# A minibinder's interface with ribonuclease VapC

VapC is a bacterial ribonuclease, best known as the toxin in VapBC toxin–antitoxin systems. The site studied here ran from the end of a helix, along a short hydrophobic strand and through a loop into the next helix. The binder was a helical miniprotein of 66 residues.

Target sequence: MIYLESSALVKLVVAEPESSALRAYLAGQTGRVSSQLTRVEVLRAVRRANRPETTLRRAERTLERIALIPLDEPTLARAAALDPPALRSLDAIHLATALSIDRLHAVVTYDRRLADAAADAGLTVASPA

Starting binder: SIAELKEQLFAQQILYGIYEQLYDRVMRMKAERGLSPKEEAELASTIAALREVGGKIEALKRALAA

Structure prediction before any mutation:
């Protein structure tokens, strides 16, 4: 299983320099997981980029093909307690969600803060480019 | 498309498995020491999620069989 953070999911919806490498990386893997946070983060990122409604629809369809873990109380409690205290709240929620998954092969993110925190927590991090 | 429905089904099956593991963990905790009111609410929420995701799985299977 692979955890796809919002920065990675945006590259599946909006063509960016890393998009082809990301799709090639994902083709060699099974099972895509993320947080329900991505429903907010990805759709807002598409709106900030002033993309057409068809792009928003594509983002929604992309998210429907991913196992999205809800923000439950154990996840929120873990996120609140994660080190370091300076870790941003949304990054802490992504990290706590990723840590709750058995047999997670990698966290895929292009956010440096999350990548560093995930690596420090003992998770494998990938940023295909 | 059929490929899209298969991908949606697989995603729901993964999610169902995650909730099953959570359910099993909470049930072991209940047997060992009982649950706090907060933990009982989490168990109820987990059971509701299994029913919801299970319903989505059955609907997707019907769509693929059509």
């Amino acid at each position: 299983m692979i955890y796809l953070e919002s920065s990675a999911l945006v590259k599946l919806v909006v063509a960016e320099p890393e998009s082809s490498a990301l799709r090639a990386y994902l083709a060699g893997q099974t099972g895509r997981v993320s947080s329900q946070l991505t429903r907010v983060e990805v759709l807002r990122a598409v709106r900030r980029a002033n993309r057409p409604e068809t792009t928003l629809r594509r983002a929604e369809r992309t998210l429907e093909r991913i196992a999205l873990i809800p923000l439950d109380e154990p996840t929120l409690a873990r996120a609140a307690a994660l080190d370091p205290p300076a870790l941003r709240s949304l990054d802490a929620i992504h990290l706590a969600t990723a840590l709750s998954i058995d047999r997670l092969h990698a966290v895929v993110t292009y956010d440096r803060r999350l990548a560093d925190a995930a690596a420090d927590a003992g998770l494998t991090v990938a940023s295909p480019a | 498309s059929i490929a899209e429905l298969k991908e949606q089904l697989f995603a729901q099956q993964i999610l169902y498995g995650i909730y099953e593991q959570l359910y099993d963990r909470v049930m072991r905790m209940k047997a060992e020491r009982g649950l706090s009111p907060k933990e009982e609410a989490e168990l109820a929420s987990t059971i509701a999620a299994l029913r919801e995701v299970g319903g989505k799985i059955e609907a997707l299977k019907r769509a693929l069989a059509a």

Nothing here rests on a binding measurement: every structure and every effect was predicted.

In the starting model, binder helix 1 supplied most of the interface. Its E7 formed a salt bridge with target R65, Q8 lay against target E64, and A11 met target R65 and I66. Further along, binder I14 covered target G31 and A67, L15 and I18 shared target I69, and Y19 rested on target P70. From helix 2, binder E42 reached target P74, close to the like charge of target D72.

Each candidate was made from, and compared with, the best design so far, called the template.

## Along binder helix 1

E7→N left the modelled interaction about as strong as before. The asparagine still lay against target R65 but could not form the glutamate's salt bridge. Binder E4 also came near the like charge of target E64, and binder Y19 lost its packing against target P70. The salt bridge appeared dispensable, and the template stayed as it was.

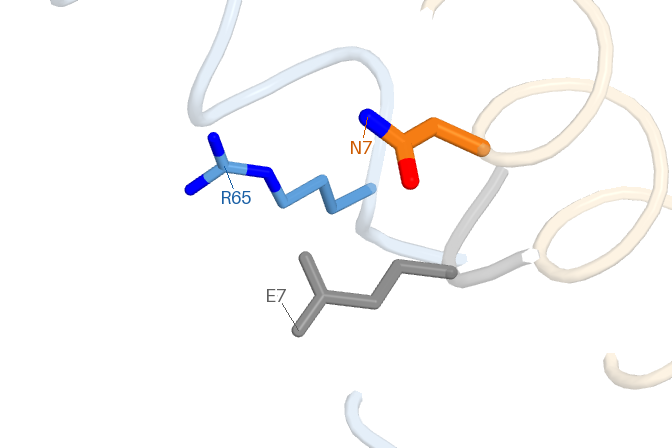
E7→N beside target R65, with the old side chain in gray, the new one in orange and target residues in blue. In every panel, a dashed line is a polar contact in that particular model; the discussion ignores those that don't recur across predictions.

L15→G was disfavored by the calculation and was not kept. The leucine had made a hydrophobic contact with target I69, whereas the glycine variant could not be placed reliably on the target. Glycine offers no side chain for packing and tends to destabilize helices, and either effect may have contributed.

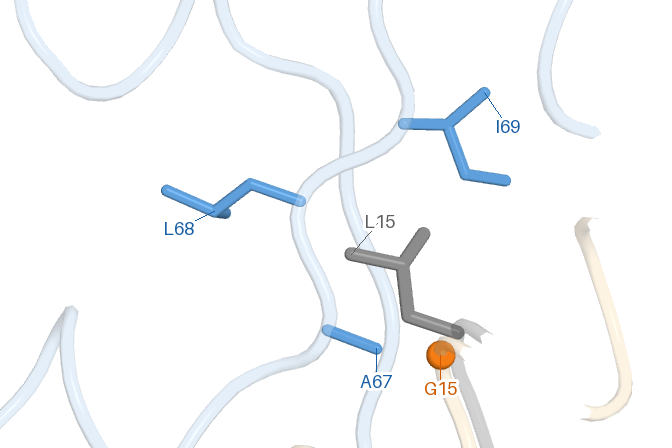
L15→G with target A67, L68 and I69.

With L22→R, the modelled interaction got stronger. The leucine had found no lasting partner on the target, but the longer arginine formed a salt bridge with target D72 and a hydrogen bond to target S100. These polar contacts presumably outweighed the loss of packing between binder Y19 and target P70. This candidate became the template.

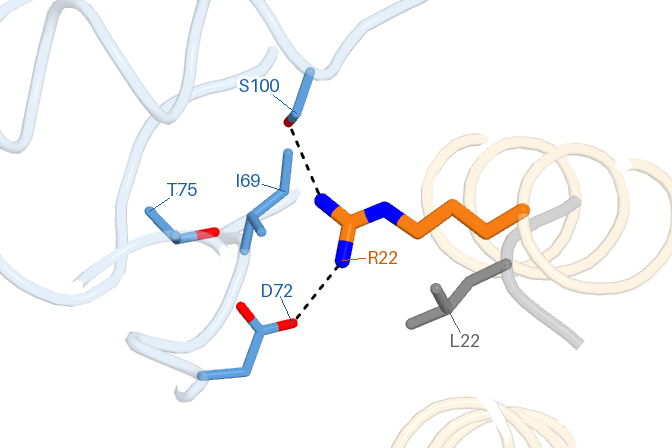
L22→R with target I69, D72, T75 and S100.

## Opposite target E64 to P70

The calculation strongly disfavored A11→D + Q21→R. In the template, binder A11 sat against target R65 and I66, while Q21 only grazed target D102 and R103. After the mutations, no dependable binding arrangement emerged. Pressing a carboxylate against I66 could have been costly, as could bringing an arginine near R103, but the two effects could not be separated.

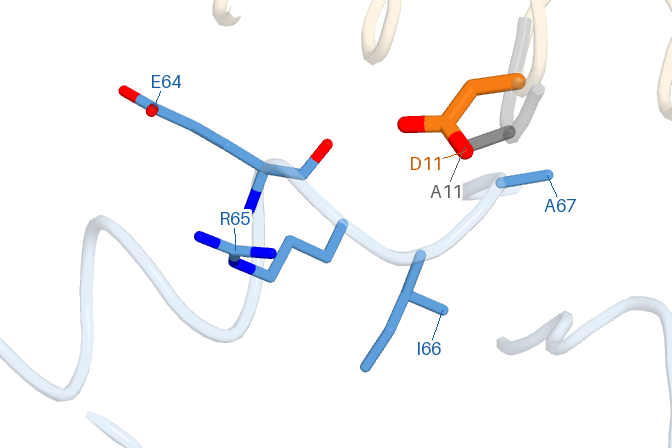
A11→D with target E64, R65, I66 and A67.

L15→R + Y19→N made the modelled interaction much weaker. Binder L15 had rested on target I69, with Y19 just brushing target I69 and P70, and the candidate's position on the target was now uncertain. A charge facing the hydrophobic strand was a plausible cause, although this pair alone could not establish that.

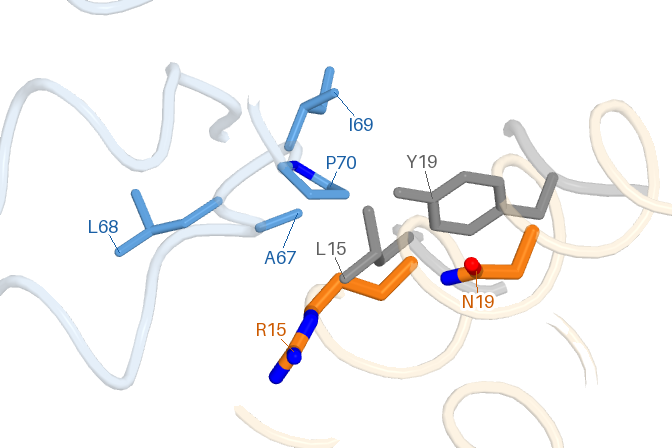
L15→R + Y19→N with target A67, L68, I69 and P70.

Q8→Y made no appreciable difference to the prediction. The tyrosine lay against target E64 just as the glutamine had, which suggested that there was room for a ring but little to gain from one. The template kept Q8.

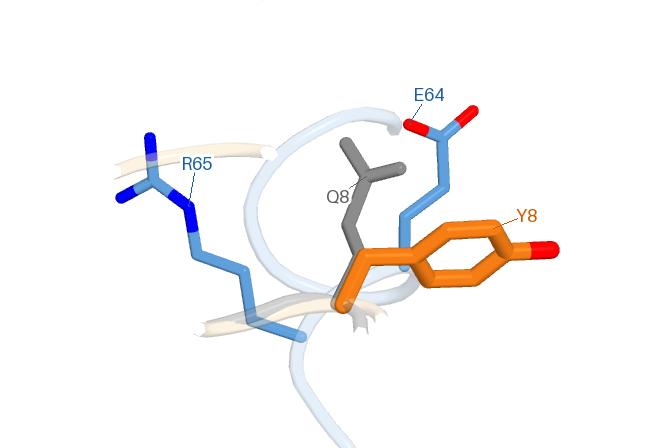
Q8→Y with target E64 and R65.

L15→W was heavily disfavored. The leucine's packing against target I69 gave way to a model with no well-defined placement of the binder. Since tryptophan is also hydrophobic, size and shape probably mattered here, and its broad, rigid ring may not have fitted against the strand. The template still carried only L22→R.

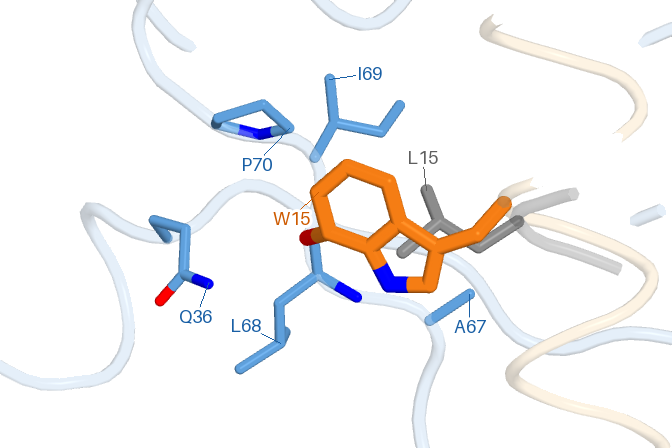
L15→W with target Q36, A67, L68, I69 and P70.

## The rim of the interface

E42→W was neither favored nor disfavored. Tryptophan took over the glutamate's contact with target P74, and binder Y19 settled back onto target P70. The larger nonpolar surface on helix 2 brought no net benefit, so the mutation was not carried forward.

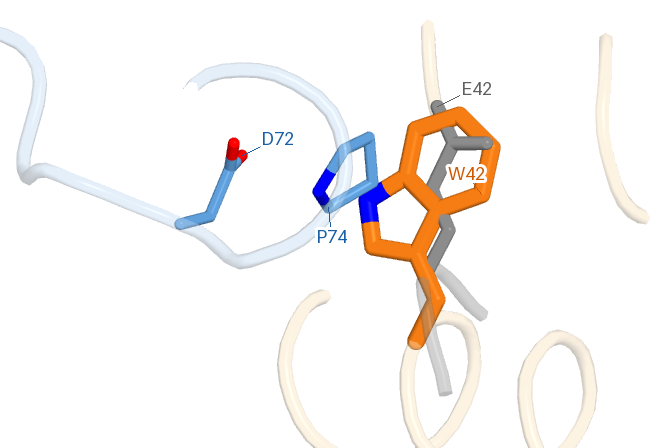
E42→W with target D72 and P74.

After Y19→N alone, the modelled interaction was essentially unchanged, and the template was retained. The tyrosine had only skimmed target I69 and P70, so little was lost when the asparagine made no consistent contact. This also pointed to L15→R as the likely source of the damage when the two mutations had been combined.

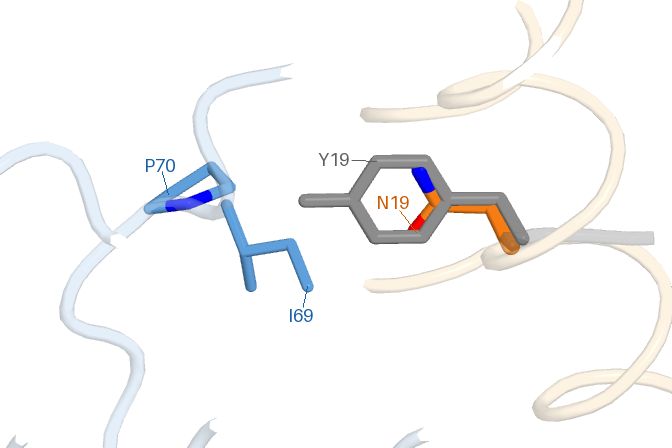
Y19→N with target I69 and P70.

F10→R + M27→Q came out level with the template and was set aside. Binder position 10 exchanged a glancing contact with target G31 for an equally light one with target T30. At position 27, neither methionine nor glutamine engaged the target steadily. Both mutations seemed too peripheral to matter much.

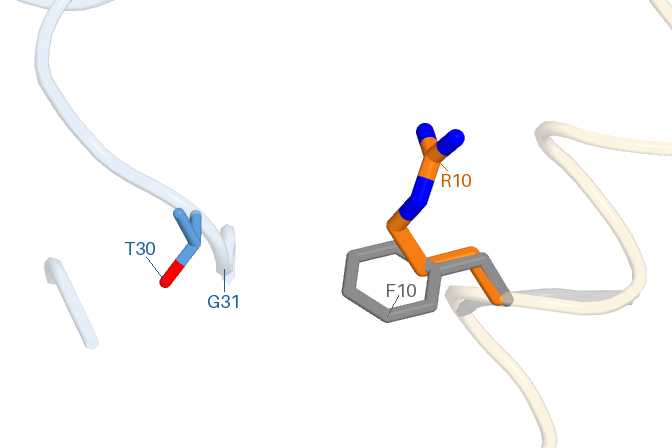
F10→R with target T30 and G31.

## The patches at target I66 and D102

The modelled interaction became far weaker with A11→R + R22→F. Binder A11 had fitted against target R65 and I66, and R22 had bonded to target D72 and S100, but the candidate had no trustworthy placement. Phenylalanine could replace neither of those polar bonds, and the new arginine would have faced the like charge of R65. Either mutation, or both, could have been responsible.

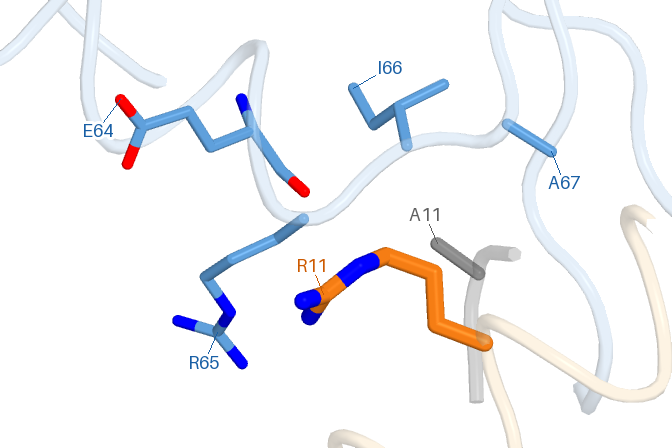
A11→R with target E64, R65, I66 and A67.

A11→E + Y19→V was strongly disfavored by the calculation. The binder's position became too uncertain to say what replaced the contacts of A11 with target R65 and I66, or the light touch of Y19 on target I69 and P70. Because position 19 had tolerated asparagine, suspicion fell on a partly buried charge at position 11. However, valine is a relatively poor helix former and was not tested alone.

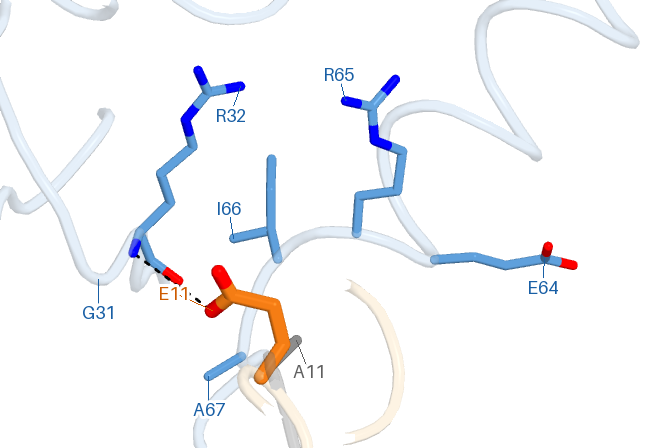
A11→E with target G31, R32, E64, R65, I66 and A67.

Q21→L weakened the modelled interaction sharply. The glutamine had made only marginal contact with target D102 and R103, yet the leucine variant could not be positioned with any certainty. A polar amide may have suited those charged neighbors better, but the contacts did not explain so large an effect.

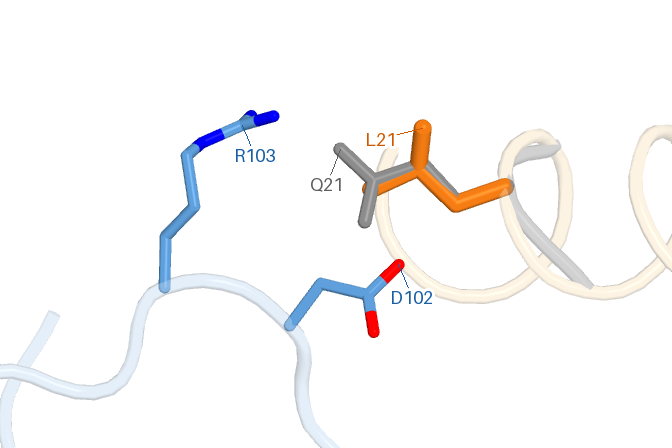
Q21→L, with the variant laid onto the earlier design's pose, beside target D102 and R103.

The calculation was indifferent to A11→L. Leucine kept the alanine's contacts with target R65 and I66 and also reached target A67. Binder L15 gained packing against A67 too, I18 met target I101, and Q8 traded its packing against target E64 for a hydrogen bond to that residue's backbone. Meanwhile, binder I14 lost its contact with target G31, and R22 its hydrogen bond to target S100.

Position 11 could therefore hold a larger side chain, making charge a likelier problem than bulk in the earlier pairs that mutated it. The template kept alanine, and L22→R remained its only mutation.

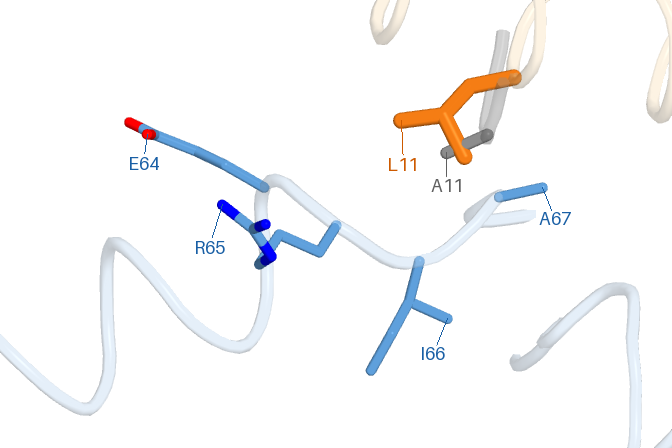
A11→L with target E64, R65, I66 and A67.

## Around target P70 to P74

Y19→L was favored by the calculation. Where tyrosine had merely brushed target I69 and P70, leucine packed against the proline, whose nonpolar ring probably suited a compact aliphatic partner. Binder R22 gave up its hydrogen bond to target S100, but gained one to the backbone of P70 and lay against target D72. Binder E42 also came to rest on D72, while I18 lost a contact with target M1. The benefit may thus have come partly from rearranged neighbors. This candidate became the template.

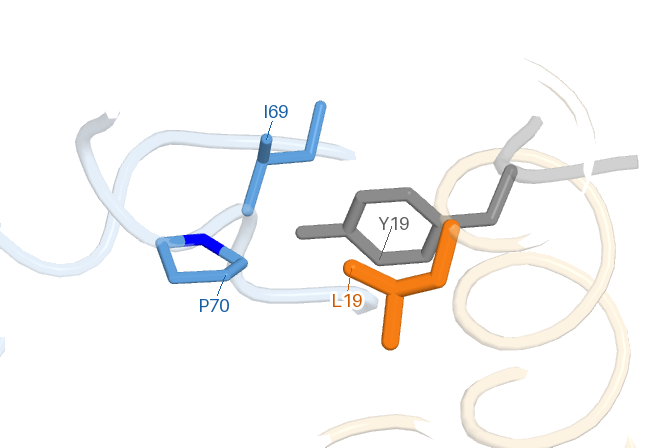
Y19→L with target I69 and P70.

F10→E + E42→N strengthened the modelled interaction, and both mutations were kept. At binder position 10, glutamate grazed target G31 much as phenylalanine had. Binder E42 had pressed against target D72 and E73, with its charge close to that of E73, whereas the shorter, neutral asparagine touched D72, E73 and P74 only lightly. Relief of repulsion was one possible explanation. However, E42→W had removed the same charge from an earlier template without benefit, and neither new mutation was tested alone, so the credit belonged to the pair.

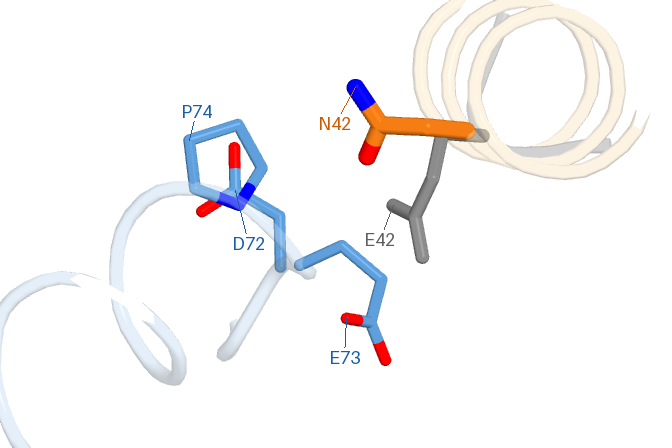
E42→N with target D72, E73 and P74.

## The interface as a whole

The best design overall carried F10→E + Y19→L + L22→R + E42→N. The calculation favored it over the starting binder by a wide margin, and its interface was predicted with confidence.

Final binder: SIAELKEQLEAQQILYGILEQRYDRVMRMKAERGLSPKEEANLASTIAALREVGGKIEALKRALAA

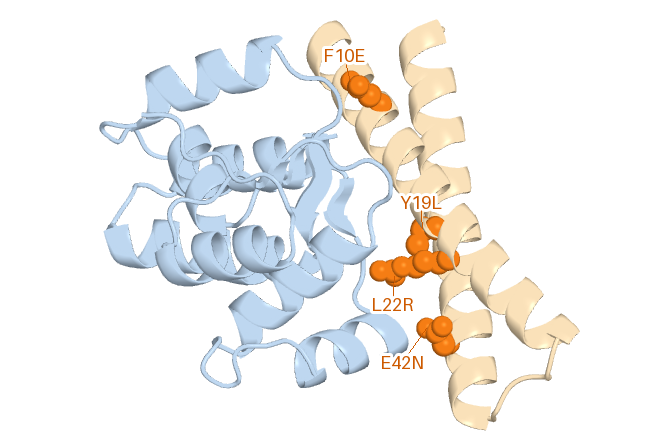
The whole final complex, with the target in pale blue, the binder in pale orange and the side chains that differ from the start as orange spheres.

The predictions favored a helix that laid a hydrophobic stripe along the target's strand and its flanking residues. Binder A11 met target R65 and I66, I14 covered target G31 and A67, L15 spanned target A67 and I69, I18 rested on target I69, and L19 packed against target P70. Leucine was the best residue tried at positions 15 and 19, and position 11 accepted alanine or leucine.

Complementary charges bordered that stripe. At one end, arginine was favored at binder position 22, where it paired with target D72 and bonded to the backbone of target P70, while binder K38 lay against target E73 nearby. At the other, binder E4 and E7 formed salt bridges with target R65, although the E7 bridge had seemed optional. A neutral asparagine at position 42, facing the target's acidic D72 and E73, was favored in combination with F10→E.

The predictions argued against glycine, tryptophan and probably arginine at binder position 15, and against replacing the polar Q21 with leucine. On the less direct evidence of paired mutations, they also favored keeping charges of either sign away from position 11.